# Reading side-chain swaps in a minibinder against a PIN family toxin

Target sequence: MPLRAVMDTNVLYAGLRSRRGASFQILEALWQRKWTLVLSNTVLTEYEEIVKREATTLGLTFERIHKTLDALCTLAERRYPSDVWLPVLSDPDDEALVHLAVESKADHLISHNLRHLEPARKLGVNLLEPRDFLAILRT

Starting binder sequence: MSEKSKKKLKSLKEKVKKYYPDDEDAKDLLKAIEKVEKDTELSEIEIKYRIGFLLLMYLVFVGN

Predicted structure:
């Protein structure tokens, strides 16, 4: 069974920003079905918000953003975390990632910035930077 | 490779060559398309997913 992982928005952004680096290669591996993206509506909403906010920097029209997110949704394992949740973080967007990772029993939560997510380790969330996740996919 | 997949790859190559002949990301996309075309070990399902990523590369990087 392929690894199942939740992906922080900053990993998606980095992969859309540049073909260089681990984030782009993680997206390529997703299409190669080497891992499964776990996605909730809340996380998808954040993806859309951030990518549209950065559309000019990314050089993307809203139409191209929509098509890109639709493609991600087509590949994703969709989950609907319950309303019963004890918050561990102050940032609602980080909280949504952790909630999804815990309730879906994802193997990993991938982020470029682990410091904001470190309290989630107490809940058994296996945090990885993109480079380390990519290394696991290659073994 | 199916005729449907062959047509999709051909169409994408023609579009890229016609509209973006000097774009560096387009040149890299053409190399990626050819790599899929030459890979004799990919199943038809794998080819369909690889075409999906080639379309992503086009949408995100080409003409940007």
């Amino acid at each position: 069974m392929p690894l199942r992982a939740v992906m922080d928005t900053n990993v998606l952004y980095a992969g859309l920003r540049s073909r260089r680096g681990a984030s782009f290669q993680i997206l390529e591996a997703l299409w190669q079905r080497k891992w499964t993206l776990v996605l909730s509506n809340t996380v998808l909403t954040e993806y859309e918000e951030i990518v549209k906010r950065e559309a000019t920097t990314l050089g993307l029209t809203f139409e191209r953003i929509h098509k890109t997110l639709d493609a991600l949704c087509t590949l994703a394992e969709r989950r609907y975390p319950s309303d019963v949740w004890l918050p561990v973080l102050s940032d609602p967007d980080d909280e949504a990632l952790v909630h999804l990772a815990v309730e879906s029993k994802a193997d990993h939560l991938i982020s470029h910035n682990l410091r904001h997510l470190e309290p989630a380790r107490k809940l058994g969330v296996n945090l990885l930077e993109p480079r380390d996740f990519l290394a696991i996919l290659r073994t | 490779m199916s005729e449907k997949s062959k047509k999709k790859l051909k169409s994408l190559k023609e579009k890229v060559k016609k509209y973006y002949p000097d774009d560096e990301d387009a040149k890299d996309l053409l190399k990626a398309i050819e790599k899929v075309e030459k890979d004799t070990e990919l199943s038809e399902i794998e080819i369909k997913y690889r075409i999906g990523f080639l379309l992503l590369m086009y949408l995100v990087f080409v003409g940007n």

The target is the PIN family toxin component of a toxin-antitoxin system from Verrucomicrobiota. Its mostly helical site combines nonpolar residues (Leu16, Phe24, Leu27, Trp31, Leu60) with polar and charged ones, including Arg19, Glu28, Gln32, Arg33, Arg64, Lys67 and Thr68. The 64-residue binder meets it mainly through helix 3, with helix 2 reaching target Arg19.

All structures and binding outcomes here are computed, and none has been checked by experiment. Each variant is built on and compared with the incumbent, the best design so far.

## p.Tyr49Ile and p.Leu59Phe

In binder helix 3, Tyr49 rests against target Arg33 and Leu75. Binder Leu59 touches target Arg64 and Lys67, with a backbone hydrogen bond to the arginine. Is this variant worth pursuing for binding?

Result: No, it is predicted to bind far worse. It has no reliable placement on the target, so contacts cannot explain the loss or assign it to either swap.

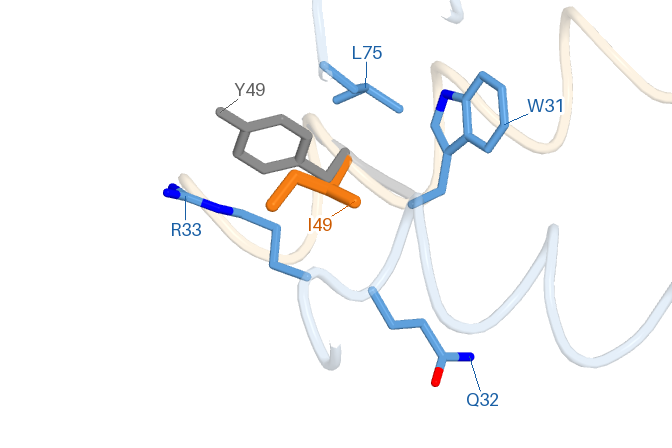
The p.Tyr49Ile swap overlaid on the earlier pose, with the old side chain gray, the new one orange, and target Trp31, Gln32, Arg33 and Leu75 blue. Here and below, any dashes link polar atoms that lie close in one sampled model; a bond that most other predictions lack is treated as absent in the text.

## p.Phe53Met and p.Leu59Asn

Binder Phe53, also in helix 3, sits among target Phe24, Leu27, Glu28 and Trp31, while Leu59 meets target Arg64 and Lys67. Do these swaps tend to improve or spoil binding?

Result: They spoil predicted binding badly, leaving no trustworthy pose. Lost nonpolar packing is a plausible cause at either position.

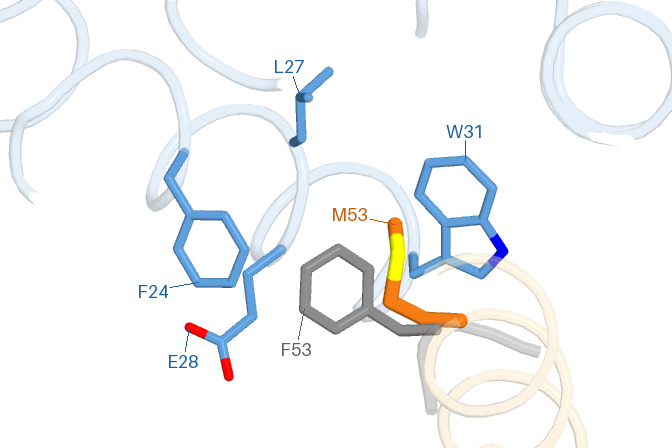
The p.Phe53Met swap overlaid on the earlier pose, beside target Phe24, Leu27, Glu28 and Trp31.

## p.Leu56Trp

One helical turn beyond Phe53, binder Leu56 touches target Trp31 and Thr68. What is tryptophan likely to do to binding?

Result: Likely enhance it, and this variant becomes the incumbent. Trp56 keeps those neighbors, reaches target Leu16 and hydrogen-bonds to target Thr68. The larger ring probably fills space that leucine leaves open, while supplying a hydrogen bond donor.

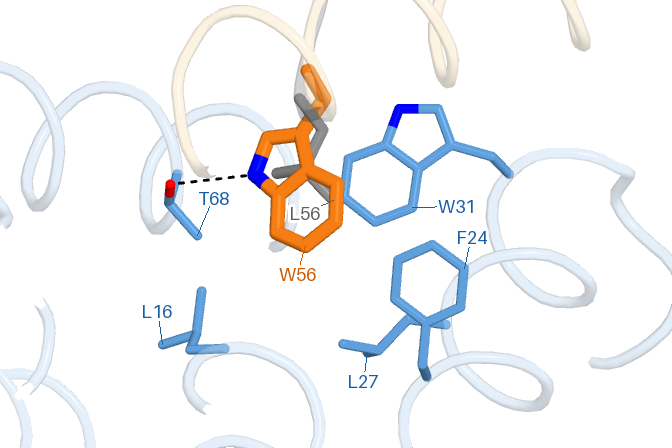
The p.Leu56Trp swap among target Leu16, Phe24, Leu27, Trp31 and Thr68.

## p.Phe53Lys

Binder Phe53 contacts the target's acidic Glu28 as well as Phe24, Leu27 and Trp31. What verdict would you give lysine here?

Result: Very unfavorable; predicted binding drops sharply. No dependable pose emerges. A charge among nonpolar neighbors may cost more than any attraction to target Glu28 repays.

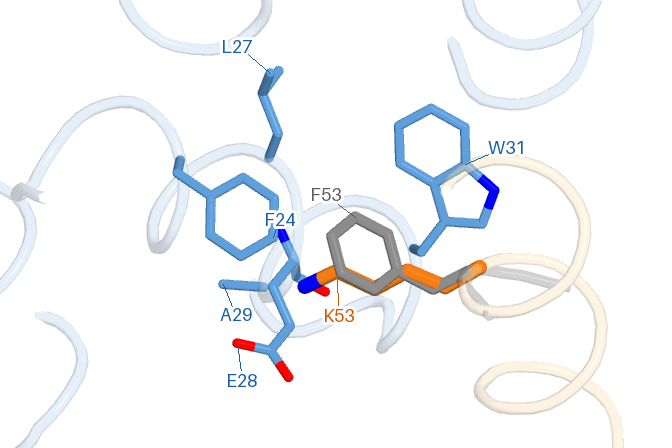
The p.Phe53Lys swap overlaid on the earlier pose, near target Phe24, Leu27, Glu28 and Trp31.

## p.Arg50Lys

Binder Arg50, in helix 3, lies against target Gln32. What consequence do you predict for target engagement with lysine in its place?

Result: Probably little change, and the incumbent stays. Lys50 only grazes Gln32, suggesting that close packing here is dispensable.

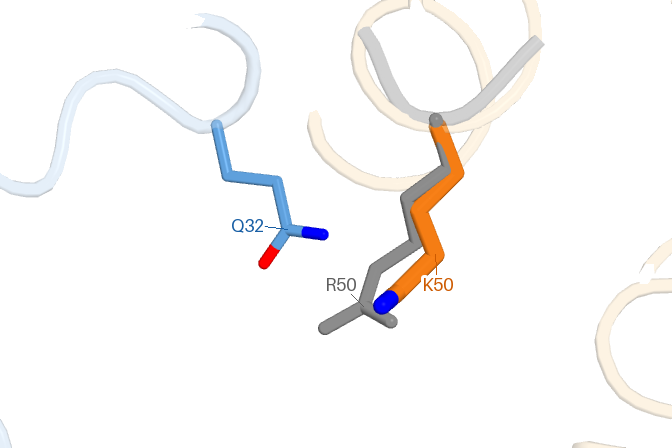
The p.Arg50Lys swap beside target Gln32.

## p.Phe53Leu

Leucine replaces the binder ring that meets target Phe24, Leu27, Glu28 and Trp31. Would this variant lose grip on the target?

Result: Yes, its modeled grip loosens. Leu53 retains only target Glu28 and Trp31. Binder Trp56 picks up target Phe24 and Leu27, but apparently cannot make up for the missing ring.

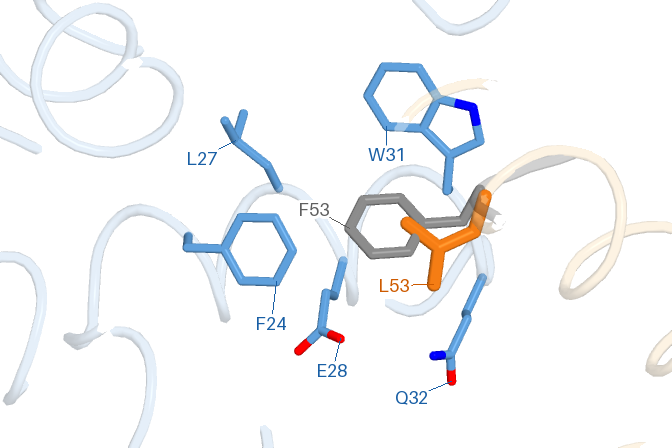
The p.Phe53Leu swap with target Phe24, Leu27, Glu28, Trp31 and Gln32.

## p.Met57Lys and p.Phe61Leu

Further along binder helix 3, Met57 touches target Phe24, and Phe61 nestles against target Leu16, Ser18, Arg19 and Phe24. Is this pair worth pursuing?

Result: No, computed binding is much worse, and the binder's position becomes uncertain. The added charge, the lost ring or both could disrupt packing around target Phe24.

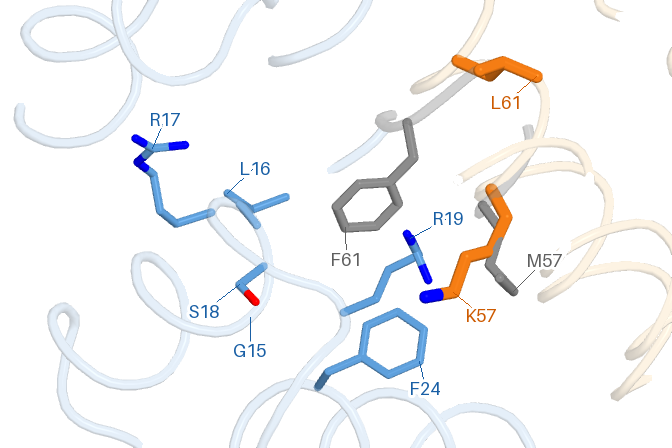
The p.Met57Lys and p.Phe61Leu swaps overlaid on the earlier pose, near target Leu16, Ser18, Arg19 and Phe24.

## p.Asp28Pro and p.Phe53Met

In helix 2, binder Asp28 forms a salt bridge with target Arg19. Binder Phe53 occupies the patch around target Phe24 and Trp31. Would you expect these swaps to improve or spoil binding?

Result: They are predicted to spoil it severely, with no credible pose to inspect. Proline can disrupt a helix and methionine lacks a flat ring, so either may contribute.

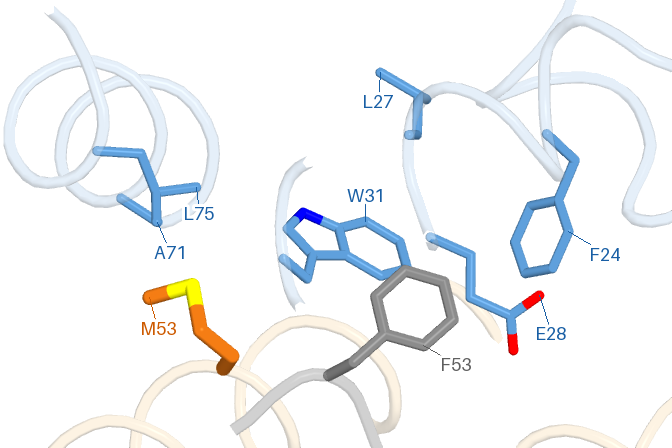
The p.Phe53Met swap with target Phe24, Leu27, Glu28, Trp31, Ala71 and Leu75.

## p.Phe61Val

Binder Phe61 spans target Leu16, Ser18, Arg19 and Phe24. What is valine likely to do to binding?

Result: Likely diminish it greatly. Val61 touches only target Arg19. Binder Leu59 also loses its packing against target Arg64 and Lys67, and binder Val60 leaves target Leu16. The ring seems to seat this whole end of the helix.

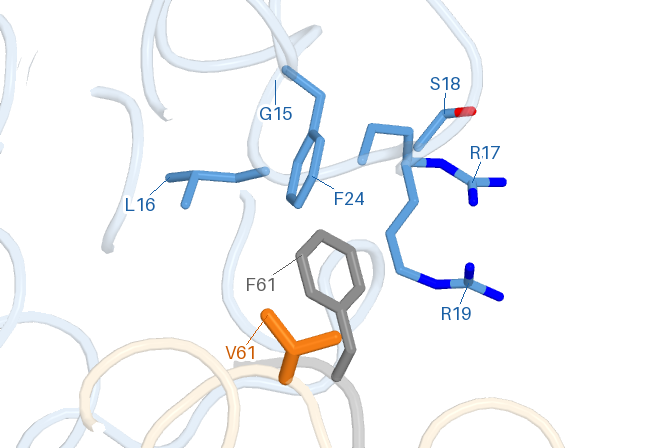
The p.Phe61Val swap beside target Gly15 through Arg19 and Phe24.

## p.Glu24Pro and p.Tyr49Ala

Binder Glu24, in helix 2, just brushes target Arg19. In the incumbent, Tyr49 leans on target Gln32 and Arg33. What is your verdict on this pair?

Result: Strongly unfavorable; modeled binding falls. Pro24 makes no lasting contact, and Ala49 only skims target Trp31 and Gln32. Lost packing, a disturbed helix or both may be responsible.

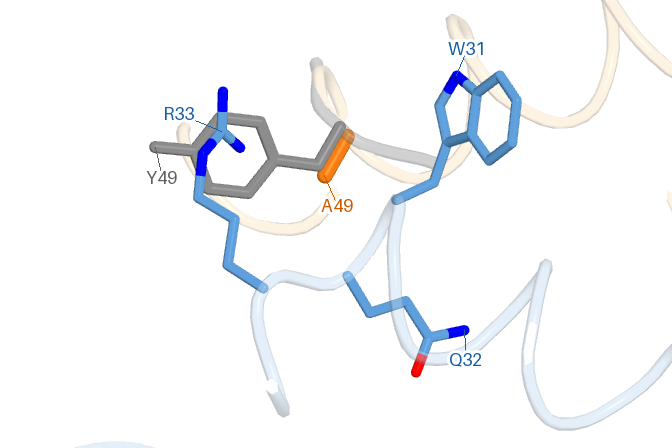
The p.Tyr49Ala swap near target Trp31, Gln32 and Arg33.

## p.Tyr49Met

Here only binder Tyr49, the neighbor of target Gln32 and Arg33, changes. What do you predict for engagement?

Result: Probably much weaker engagement. Met49 keeps only Arg33, and a new salt bridge from binder Asp28 to target Arg20 does not compensate. Tyrosine's broad ring may cover this polar edge better than a flexible chain does.

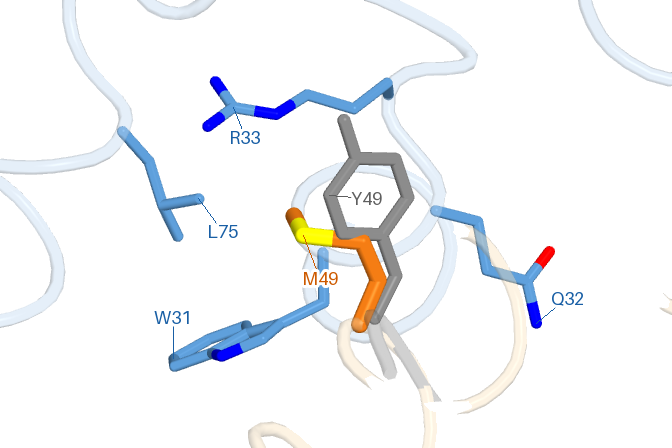
The p.Tyr49Met swap with target Trp31, Gln32, Arg33 and Leu75.

## p.Phe53Leu and p.Phe61Leu

Both binder rings touch target Phe24, with Phe53 extending to target Trp31 and Phe61 to target Leu16. Would a pair of leucines lose grip?

Result: Yes, the predicted grip loosens greatly, and no clear binding arrangement remains. The drop exceeds that for p.Phe53Leu alone, suggesting an added cost at position 61.

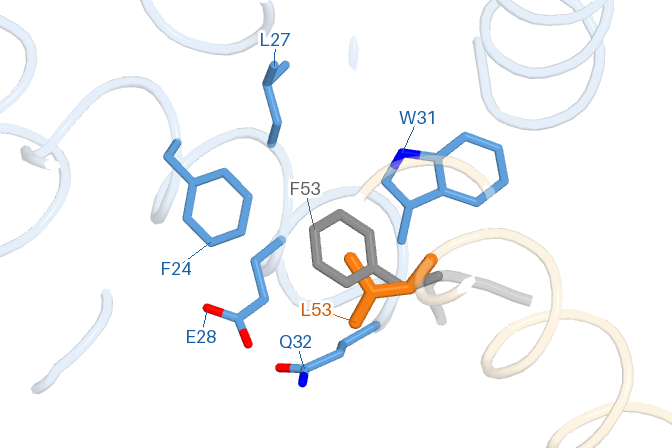
The p.Phe53Leu swap among target Phe24, Leu27, Glu28, Trp31 and Gln32.

## p.Phe53Tyr

This swap adds a hydroxyl to the binder ring facing target Phe24, Leu27, Glu28 and Trp31. Does it tend to improve or spoil binding?

Result: It spoils predicted binding badly. Tyr53 hydrogen-bonds to target Glu28 but gives up Phe24 and Leu27. Binder Trp56 takes up those contacts while losing its hydrogen bond to target Thr68, and binder Tyr49 and Arg50 part from target Gln32. Accommodating the hydroxyl appears to shift the wider interface.

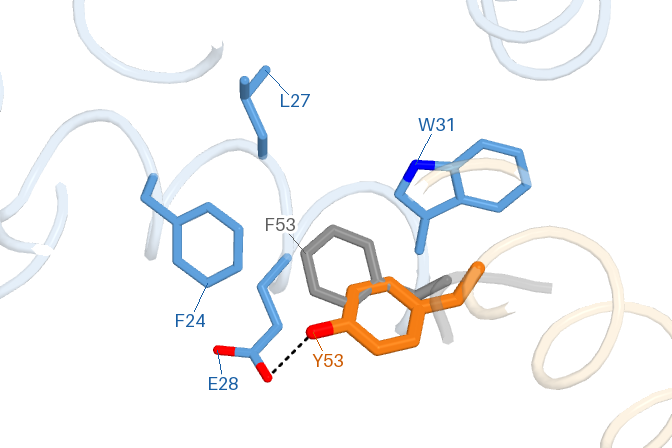
The p.Phe53Tyr swap beside target Phe24, Leu27, Glu28 and Trp31.

## p.Asp28Phe and p.Trp56Ser

Binder Asp28 pairs with target Arg19, while Trp56 contacts target Leu16, Trp31 and Thr68. Is this variant worth pursuing?

Result: No, it is expected to bind far worse, and its pose is unresolved. The swaps remove both a charge partner and a large packing surface, and their effects cannot be separated.

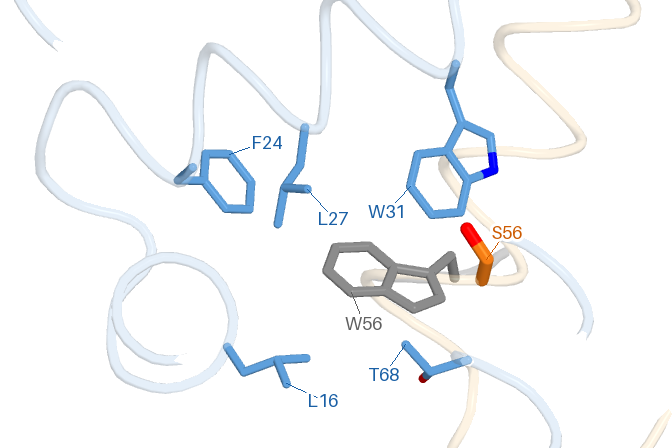
The p.Trp56Ser swap overlaid on the earlier pose, among target Leu16, Phe24, Leu27, Trp31 and Thr68.

## p.Arg50Gln

Neutral glutamine replaces binder Arg50, which touches target Gln32. Would you say this improves or spoils binding?

Result: It tends to spoil modeled binding. Gln50 keeps the contact and adds a hydrogen bond to Gln32, yet binder Phe53 loses target Leu27. Since lysine is tolerated, positive charge may matter here, although no salt bridge shows why.

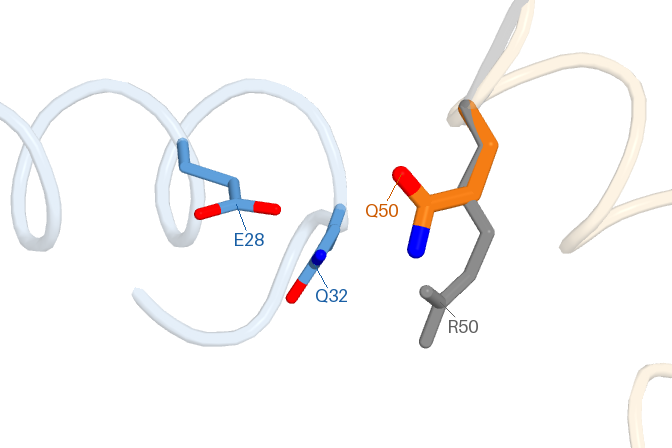
The p.Arg50Gln swap near target Glu28 and Gln32.

## p.Arg50Gln and p.Phe53Tyr

Binder Arg50 meets target Gln32, beside the patch around target Phe24 and Trp31 that holds Phe53. What are these swaps likely to do together?

Result: Likely diminish binding greatly. Tyr53 hydrogen-bonds to target Glu28 but loses Leu27, and Gln50 hardly reaches target Gln32. Binder Trp56 loses its hydrogen bond to target Thr68, and binder Met57 leaves target Phe24. Again, a new polar bond seems poor compensation for a disturbed fit.

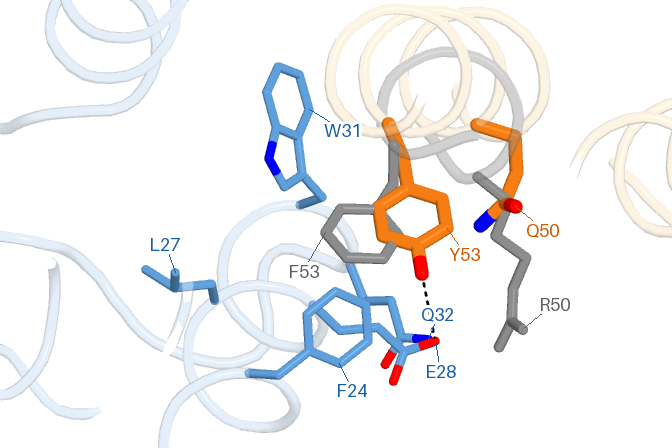
The p.Arg50Gln and p.Phe53Tyr swaps with target Phe24, Leu27, Glu28, Trp31 and Gln32.

## p.Asp28Glu and p.Ala32Arg

In binder helix 2, Asp28 bridges to target Arg19, while Ala32 has no consistent target partner. What verdict would you give this pair?

Result: Favorable; predicted binding goes up, and this variant becomes the incumbent. Binder Arg32 forms a salt bridge with target Glu28. The binder's own Glu28 touches target Arg19 without the former salt bridge, and Trp56 gains target Leu27. The new charge pair plausibly helps, but neither swap is tested alone.

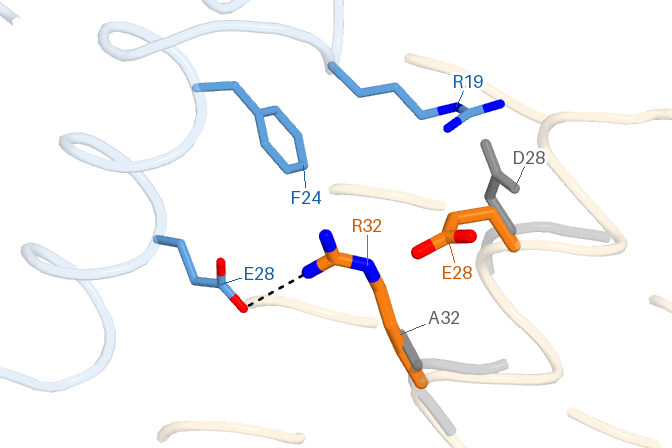
The p.Asp28Glu and p.Ala32Arg swaps near target Arg19, Phe24 and Glu28.

## p.Glu28Asp and p.Phe53Ser

Binder Glu28, against target Arg19, returns to aspartate. Serine replaces Phe53 amid target Phe24, Leu27, Glu28 and Trp31. What do you predict for engagement?

Result: Probably far weaker engagement. Asp28 restores its salt bridge, but binder Arg32 now sits near the like-charged target Arg19. Ser53 keeps only target Trp31, Trp56 leaves target Thr68, and binder Gly63 loses a backbone hydrogen bond to target Arg64. Lost packing and repulsion may both contribute.

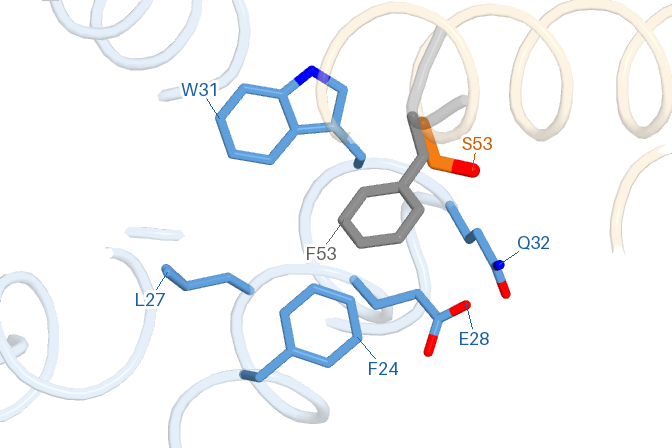
The p.Phe53Ser swap with target Phe24, Leu27, Glu28, Trp31 and Gln32.

## What this target wants from a binder

The best design overall carries p.Asp28Glu, p.Ala32Arg and p.Leu56Trp. It is predicted to bind better than the start, with a confidently modeled interface.

Final binder sequence: MSEKSKKKLKSLKEKVKKYYPDDEDAKELLKRIEKVEKDTELSEIEIKYRIGFLLWMYLVFVGN

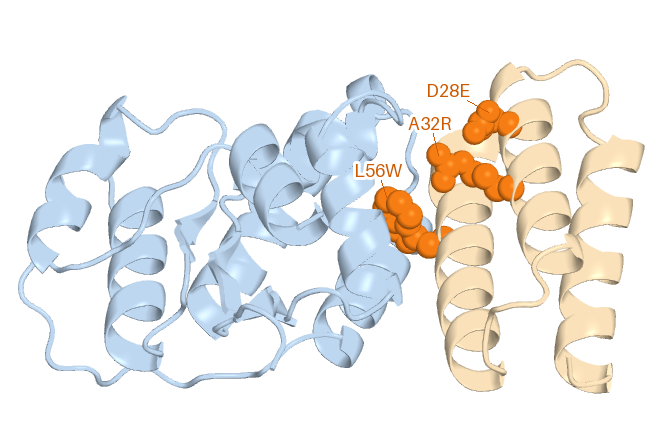
The final complex, with the target pale blue, the binder pale orange and side chains that differ from the start as orange spheres.

The predictions favor an aromatic face along binder helix 3. Position 53 prefers phenylalanine against target Phe24, Leu27 and Trp31: leucine does worse, and tyrosine and lysine far worse. Position 56 benefits from tryptophan, which combines broad packing with a hydrogen bond to target Thr68. At either end, binder Tyr49 covers target Gln32 and Arg33, and binder Phe61 fills the region around target Leu16 and Phe24.

Around that face, the predictions favor charged residues: acidic binder positions 25 and 28 near target Arg19, arginine or lysine at binder position 50, and binder Arg32 facing target Glu28, a gain seen only together with p.Asp28Glu. They argue against shrinking the aromatic side chains, putting charge into the nonpolar patch, or accepting a new hydrogen bond at the expense of the surrounding fit.